A phenylalanine in a loop near the N terminus marked this site, offering a binder both an aromatic ring and a backbone open to hydrogen bonding. It belonged to the target, a bacterial cytotoxic translational repressor of a toxin-antitoxin stability system. All structures and effects on binding were computed, not measured.

Target sequence: MLQIVFNEISAAEMSALPKDLQLDLLAEFQFLPEDLDKLDEEKFGILERDGKRLFRYRAKDYRIYFDRREEGITVHRVLHKNTLRDFLFRTKLPLTEDDQLGQQKGFWKLIEEGEQTRRR

Starting minibinder, 66 residues: SMSPEERRLYAEIEYLEDEVAENLSIIIKAFKEGGEDADEIISGANSLIDSAIELYKKVKKELKEL

Predicted starting complex, target first:
């Protein structure tokens, strides 16, 4: 089973949720298979841009964005769907949520902020 | 009404909820303060969160089997 790792931003985002929701979301997330290529397509999505690959787990009104590292899964962001709607308002193309976000430089900047371990 | 065993299992869940919240706070604090032990503290807190989730899964399974 893969270890789930939080960085400063994703820990803060998770910590802002009600405690019972924190545990429920994490328990759902930890049912991931060891081979992420076999993910359940109903709960998971993949976003790609310029060879960079990102996984998304949908948990109620939240989206958990993560990738695979050698020893586990690193959670980059835990975002409310309303935060993501700001990016979706900028396009009128008939695309899925994941497809729309994957095309937005602003969204990828949010993910990159979650990858950093240094305070700003 | 809830059986004594059911009540105990729900109390374990509340304890595990508190453990996760506490260790998330520890991670945030370690990032903010830094120091030479920060990496070990963050790694330990992440490990404790994983352990809490594993126990939660066992408690949920026990509840389902009652």
């Amino acid at each position: 089973m893969l270890q789930i790792v939080f960085n400063e931003i994703s820990a803060a985002e998770m910590s802002a949720l009600p405690k019972d929701l924190q545990l429920d979301l994490l328990a759902e997330f930890q049912f991931l298979p060891e081979d992420l290529d076999k993910l359940d397509e109903e709960k998971f999505g993949i976003l790609e841009r310029d060879g960079k690959r990102l996984f998304r787990y949908r948990a109620k009104d939240y989206r958990i964005y993560f990738d695979r590292r050698e020893e586990g899964i690193t959670v980059h962001r835990v975002l409310h769907k309303n935060t993501l709607r700001d990016f979706l308002f900028r396009t009128k193309l008939p695309l899925t949520e994941d497809d729309q976000l994957g095309q937005q430089k602003g969204f990828w900047k949010l993910i990159e902020e979650g990858e950093q371990t240094r305070r700003r | 009404s809830m059986s004594p065993e059911e009540r105990r299992l729900y109390a374990e869940i509340e304890y595990l909820e508190d453990e996760v919240a506490e260790n998330l706070s520890i991670i945030i604090k370690a990032f903010k303060e830094g120091g030479e032990d920060a990496d070990e503290i963050i790694s330990g807190a992440n490990s404790l969160i994983d352990s809490a989730i594993e126990l939660y899964k066992k408690v949920k399974k026990e509840l389902k089997e009652l």

The binder's first helix lay against target residues including Phe6, Ala11 and Lys19. Its second met the target's N-terminal loop and the helix bearing Leu23 and Ala27.

## Candidate 1: I53F and K57W

The I53F/K57W variant was predicted to engage the target less strongly than the starting design, which was retained. On the binder's second helix, Ile53 had rested against target Leu26, Ala27 and Gln30, and Lys57 against target Phe31. The variant could not be placed reliably, so crowding by the two rings was only a possible explanation.

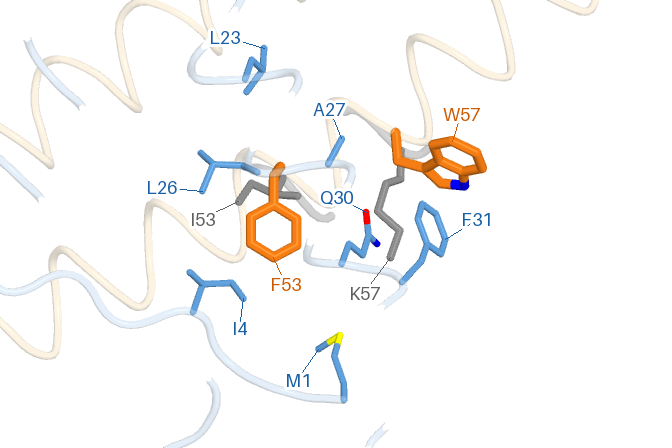
I53F and K57W, with old side chains gray, new ones orange and target residues, including Leu26, Ala27, Gln30 and Phe31, blue. In every panel, a dashed line is a polar contact in that particular model; some don't hold up in repeat predictions, and the text doesn't count them.

## Candidate 2: E17V and D50N

E17V with D50N was a winner for predicted binding, by a wide margin. On the first helix, Val17 kept the contacts of Glu17 with target Lys19 and Leu23 but dropped that with Asp20. On the second, Asn50, like Asp50, met target Gln3 and hydrogen-bonded to the Ile4 backbone. Removing a carboxylate beside target Asp20 may have eased repulsion, and a neutral amide is less costly to bury, though neither substitution was tested alone. Both were carried forward.

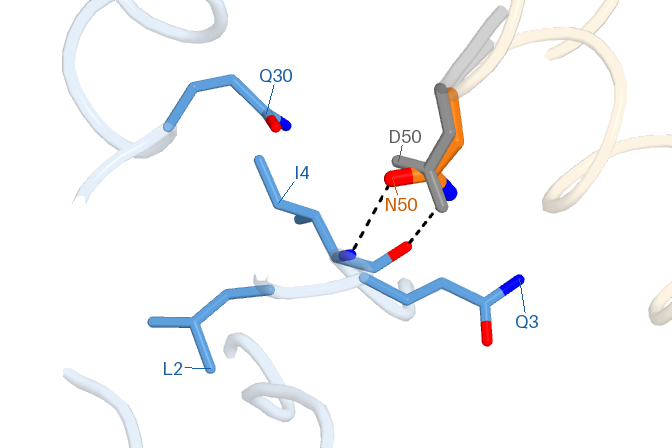
D50N beside target Leu2, Gln3, Ile4 and Gln30.

## Candidate 3: Y56R

The Y56R variant showed far poorer modelled binding than the best design so far. Binder Tyr56, on the second helix, had covered target Leu23 and Ala27 while hydrogen-bonding to Asp24. Arginine might in principle pair with that aspartate, but no dependable complex emerged, suggesting that a flexible, charged chain could not replace the ring.

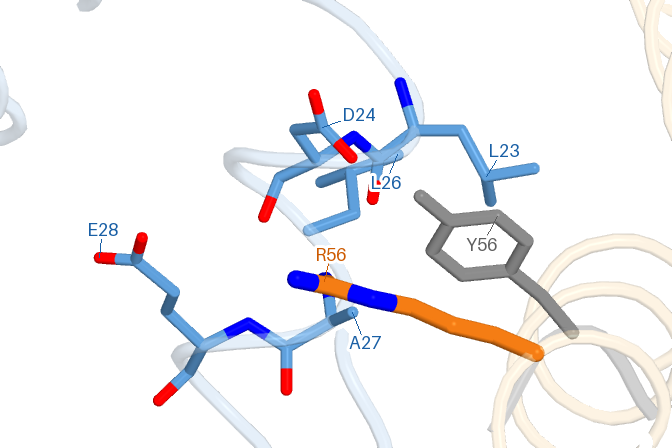
Y56R, overlaid on the earlier design's pose, near target Leu23, Asp24 and Ala27.

## Candidate 4: I53S and E54Y

For I53S with E54Y, the computed comparison with the best design so far came out much worse. Binder Ile53 had met target Leu26, Ala27 and Gln30, whereas binder Glu54 only grazed target Met1. The variant's placement was uncertain. A small, polar serine would plausibly leave the hydrophobic patch uncovered, although the tyrosine may have contributed.

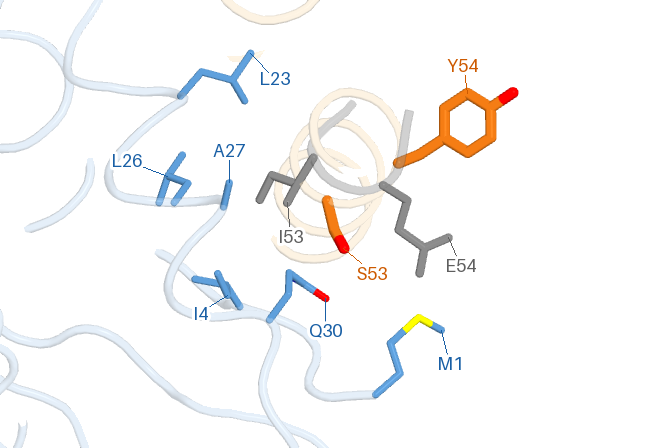
I53S and E54Y, overlaid on the earlier design's pose, near target Met1, Leu26, Ala27 and Gln30.

## Candidate 5: L24F and F31L

With L24F and F31L, both on the first helix, the predicted interaction was severely undermined. Phe24 kept the contacts of Leu24 with target Phe6, Ala11 and Met14 but exchanged Ser15 for Leu26. Binder Phe31 had reached target Asn7, Glu8 and Thr117; leucine reached only Glu8. Binder Ile53 also lost target Ala27 and Gln30, hinting at a wider shift. Candidate 2 remained the best design so far.

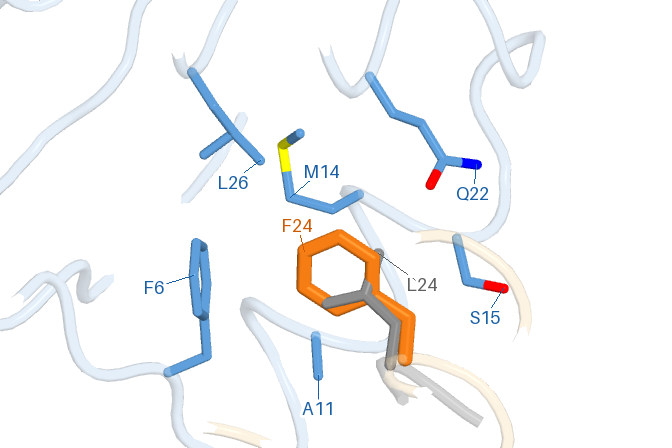
L24F among target Phe6, Ala11, Met14, Ser15 and Leu26.

## Candidate 6: K32Y and E54R

The K32Y/E54R variant was expected to engage the target less strongly than the best design so far. Binder Lys32 had brushed target Glu8, while tyrosine found no lasting partner. At binder position 54, a marginal contact moved from target Met1 to Gln30, and binder Leu24 lost target Ser15. Removing a positive charge near Glu8 may have mattered, but such faint contacts explained little.

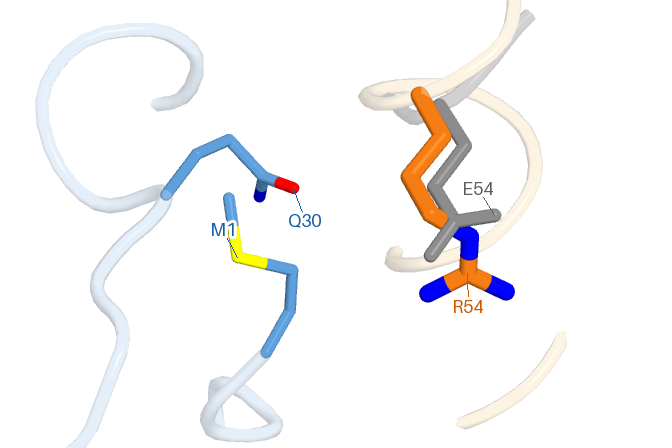
E54R near target Met1 and Gln30.

## Candidate 7: N46Y and I49V

N46Y with I49V lost heavily to the best design so far in predicted binding. On the second helix, Asn46 had lain against target Val5 and hydrogen-bonded to the Phe6 backbone, while binder Ile49 also leaned on Phe6. No trustworthy arrangement was obtained for the variant. Tyrosine probably could not reproduce the short amide's bond, and valine offered less hydrophobic surface, but their effects were not separated.

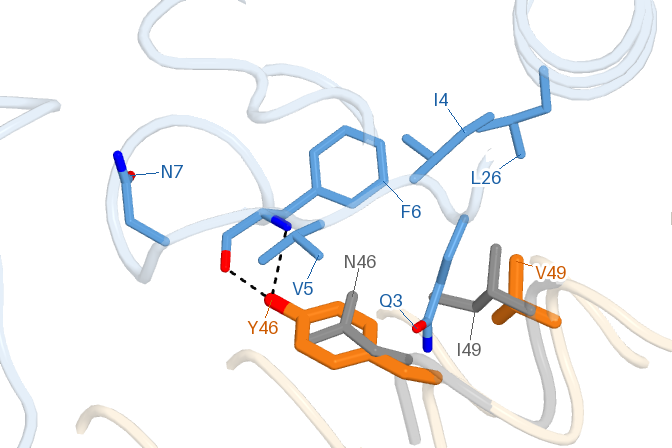
N46Y and I49V beside target Ile4, Val5 and Phe6.

## Candidate 8: I28R and G44P

The I28R/G44P variant showed poorer computed binding than the best design so far. Binder Arg28, like Ile28, contacted target Ala11 and Ala12, while position 44 had no stable partner before or after. Binder Lys57 gained a hydrogen bond to target Gln30, but binder Leu24 lost target Ser15. Either a charge over two alanines or a proline straining the second helix could have been responsible.

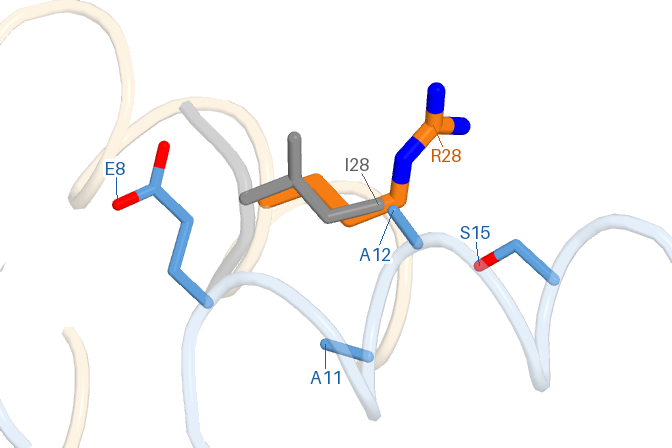
I28R near target Glu8, Ala11, Ala12 and Ser15.

## Candidate 9: Y56F

Set against the best design so far, Y56F was predicted to be worse. The binder's ring still covered target Leu23 and Ala27, but the hydrogen bond to Asp24 disappeared with the hydroxyl. A new contact between binder Ala38 and target Arg118 did not compensate. The loss was milder than with arginine, suggesting that ring and hydroxyl each contributed.

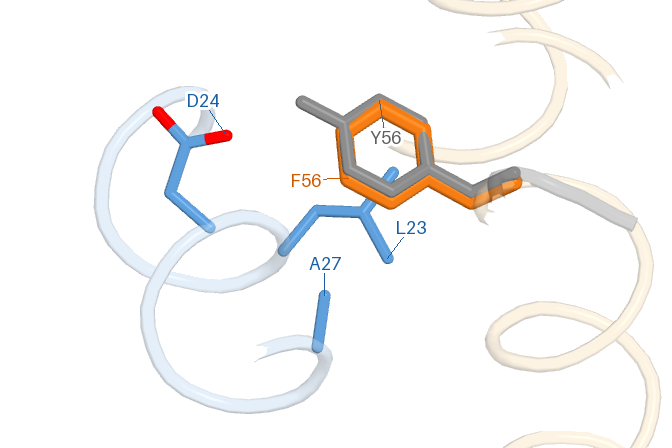
Y56F against target Leu23, Asp24 and Ala27.

## Candidate 10: I42M

I42M greatly weakened the modelled interaction and was not kept. Ile42, on the second helix, had only skimmed target Phe6, and methionine held no persistent contact. Elsewhere, binder Phe31 lost target Asn7 and binder Ile53 lost target Ala27. The local contact hardly explained so large an effect; isoleucine perhaps helped to position the binder's helices.

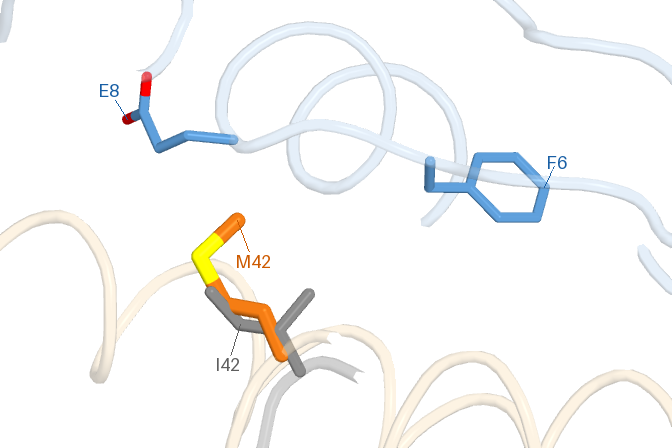
I42M near target Phe6 and Glu8.

## Candidate 11: N50F

The N50F variant was predicted to engage the target far less strongly than the best design so far. Binder Phe50 spread over target Met1, Leu2 and Gln3 but gave up the hydrogen bond to the Ile4 backbone, which both aspartate and asparagine had made. Broader contact apparently could not repay the loss of a polar partner for the main chain.

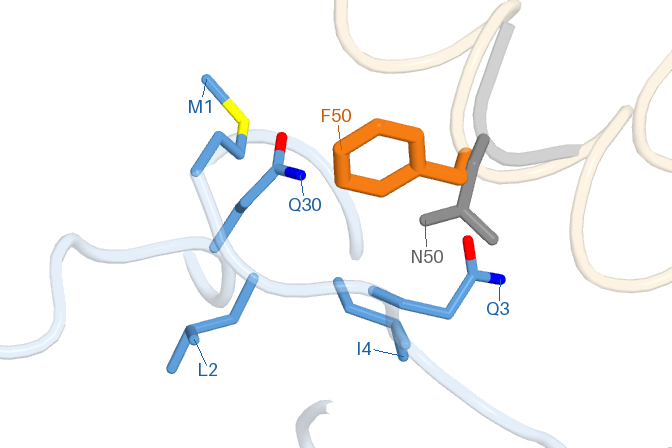
N50F beside target Met1, Leu2, Gln3 and Ile4.

## Candidate 12: F31L

F31L alone was a heavy loser for predicted binding against the best design so far. Binder Leu31 still met target Asn7 and Glu8 but no longer Thr117, suggesting that the larger, flat ring was needed to span these loops. This substitution could have sufficed for the loss in candidate 5, leaving the effect of L24F unresolved.

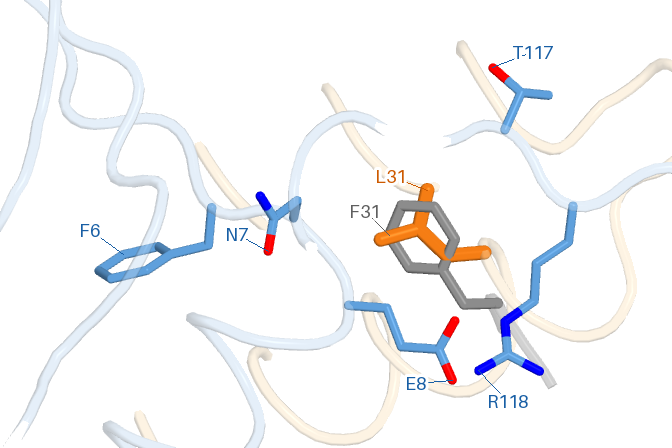
F31L among target Asn7, Glu8, Thr117 and Arg118.

## Candidate 13: I53F and K57N

The I53F/K57N variant showed much poorer modelled binding than the best design so far. Binder Phe53 kept target Leu26 and Gln30 but lost Ala27, while binder Asn57, like the lysine, only brushed Ala27 and Gln30. Both pairings containing I53F had now lost ground, consistent with an ill-fitting ring, although both also removed the binder's Lys57.

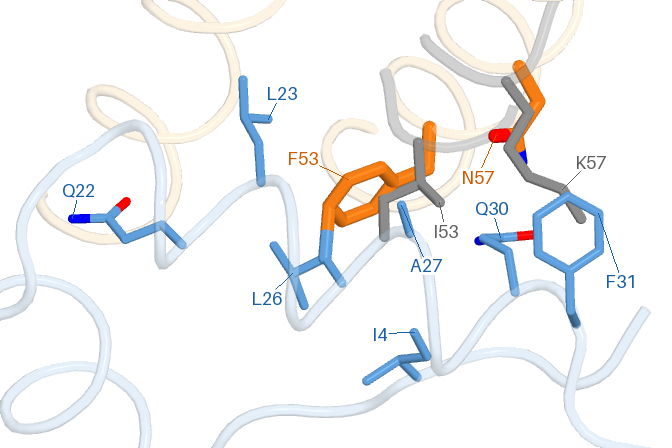
I53F and K57N near target Leu26, Ala27 and Gln30.

## Candidate 14: I27Y and I53V

Compared with the best design so far, I27Y with I53V was computed to be far worse. On the first helix, Tyr27 kept the isoleucine's contact with target Ala11, reached Phe6 and hydrogen-bonded to its backbone. Binder Asn46, however, lost its own bond there and its contact with target Val5, and binder Phe31 lost target Thr117. Tyrosine may thus have displaced a better partner. Binder Val53 retained the isoleucine's contacts, though its smaller size could also have mattered.

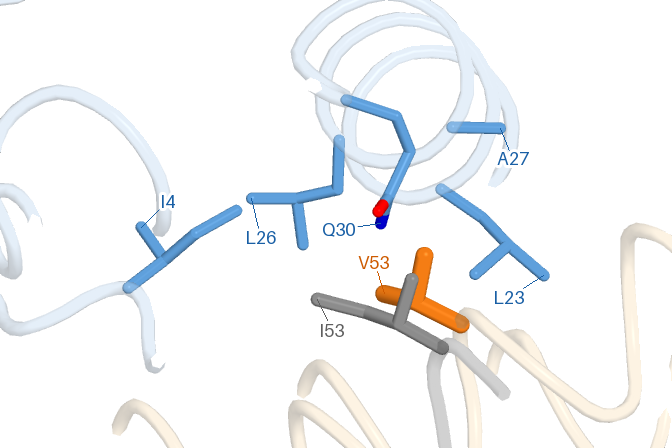
I53V against target Leu26, Ala27 and Gln30.

## Candidate 15: S25K

S25K reinforced the predicted interaction and was carried forward into the best design so far. Serine and lysine at this first-helix position both made only glancing contact with target Ser15, while binder Ala38 gained target Arg118. The local contacts did not explain the improvement; lysine's greater preference for helices was one possible cause.

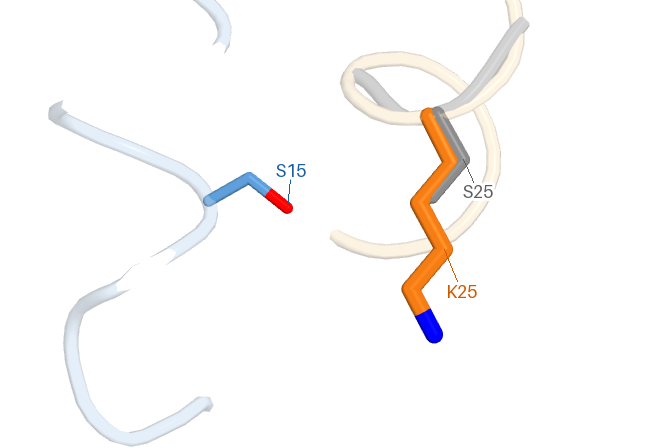
S25K beside target Ser15.

## Candidate 16: I42W and I53W

The I42W/I53W variant was expected to engage the target far less strongly than the best design so far. Binder Ile42 had lightly touched target Phe6 and Arg118, and binder Ile53 had rested on target Leu26. No credible binding arrangement was found, possibly because two tryptophans made the second helix too bulky to seat.

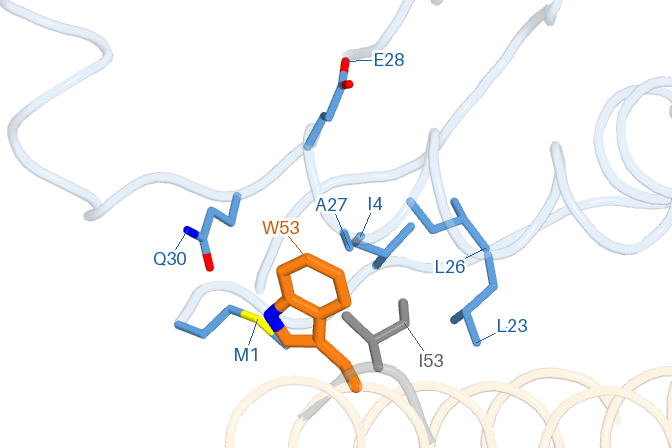
I53W, overlaid on the earlier design's pose, near target Leu23, Leu26, Ala27 and Gln30.

## What the predictions favored

The best design overall was candidate 15, which carried E17V, S25K and D50N and was predicted to bind far better than the start, with a confidently modelled interface.

Final sequence: SMSPEERRLYAEIEYLVDEVAENLKIIIKAFKEGGEDADEIISGANSLINSAIELYKKVKKELKEL

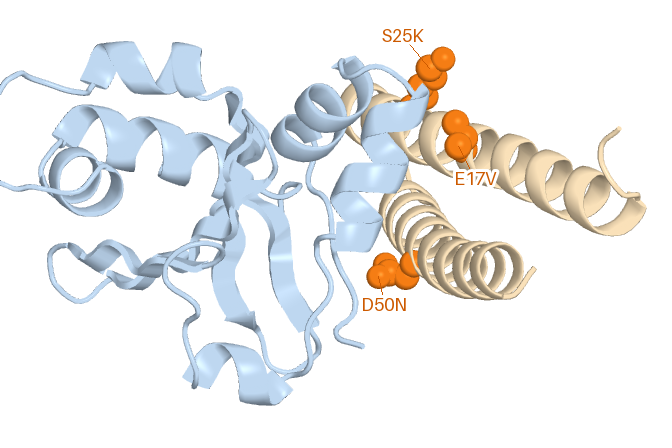
The whole final complex, with the target pale blue, the binder pale orange and the side chains changed by E17V, S25K and D50N as orange spheres.

On the binder's first helix, the predictions favored a largely hydrophobic face: Val17 against target Lys19 and Leu23, aliphatic Leu24, Ile27 and Ile28 around target Ala11, and aromatic Phe31 between the target's Asn7 and Thr117 loops. Lysine was preferred to serine at peripheral position 25. Salt bridges joined binder Asp18 to target Lys19 and binder Asp39 to target Arg118.

On the second helix, they favored short amides at 46 and 50 for the backbone of target Phe6 and Ile4, isoleucines at 42, 49 and 53, and a tyrosine at 56 whose hydroxyl reached target Asp24. Binder Lys57 added a hydrogen bond to target Gln30.

The predictions argued against sacrificing the backbone hydrogen bonds, replacing the rings at binder positions 31 and 56, or treating lightly engaged Ile42 as dispensable. Larger or smaller side chains at 53 also fared poorly, although always alongside a second substitution.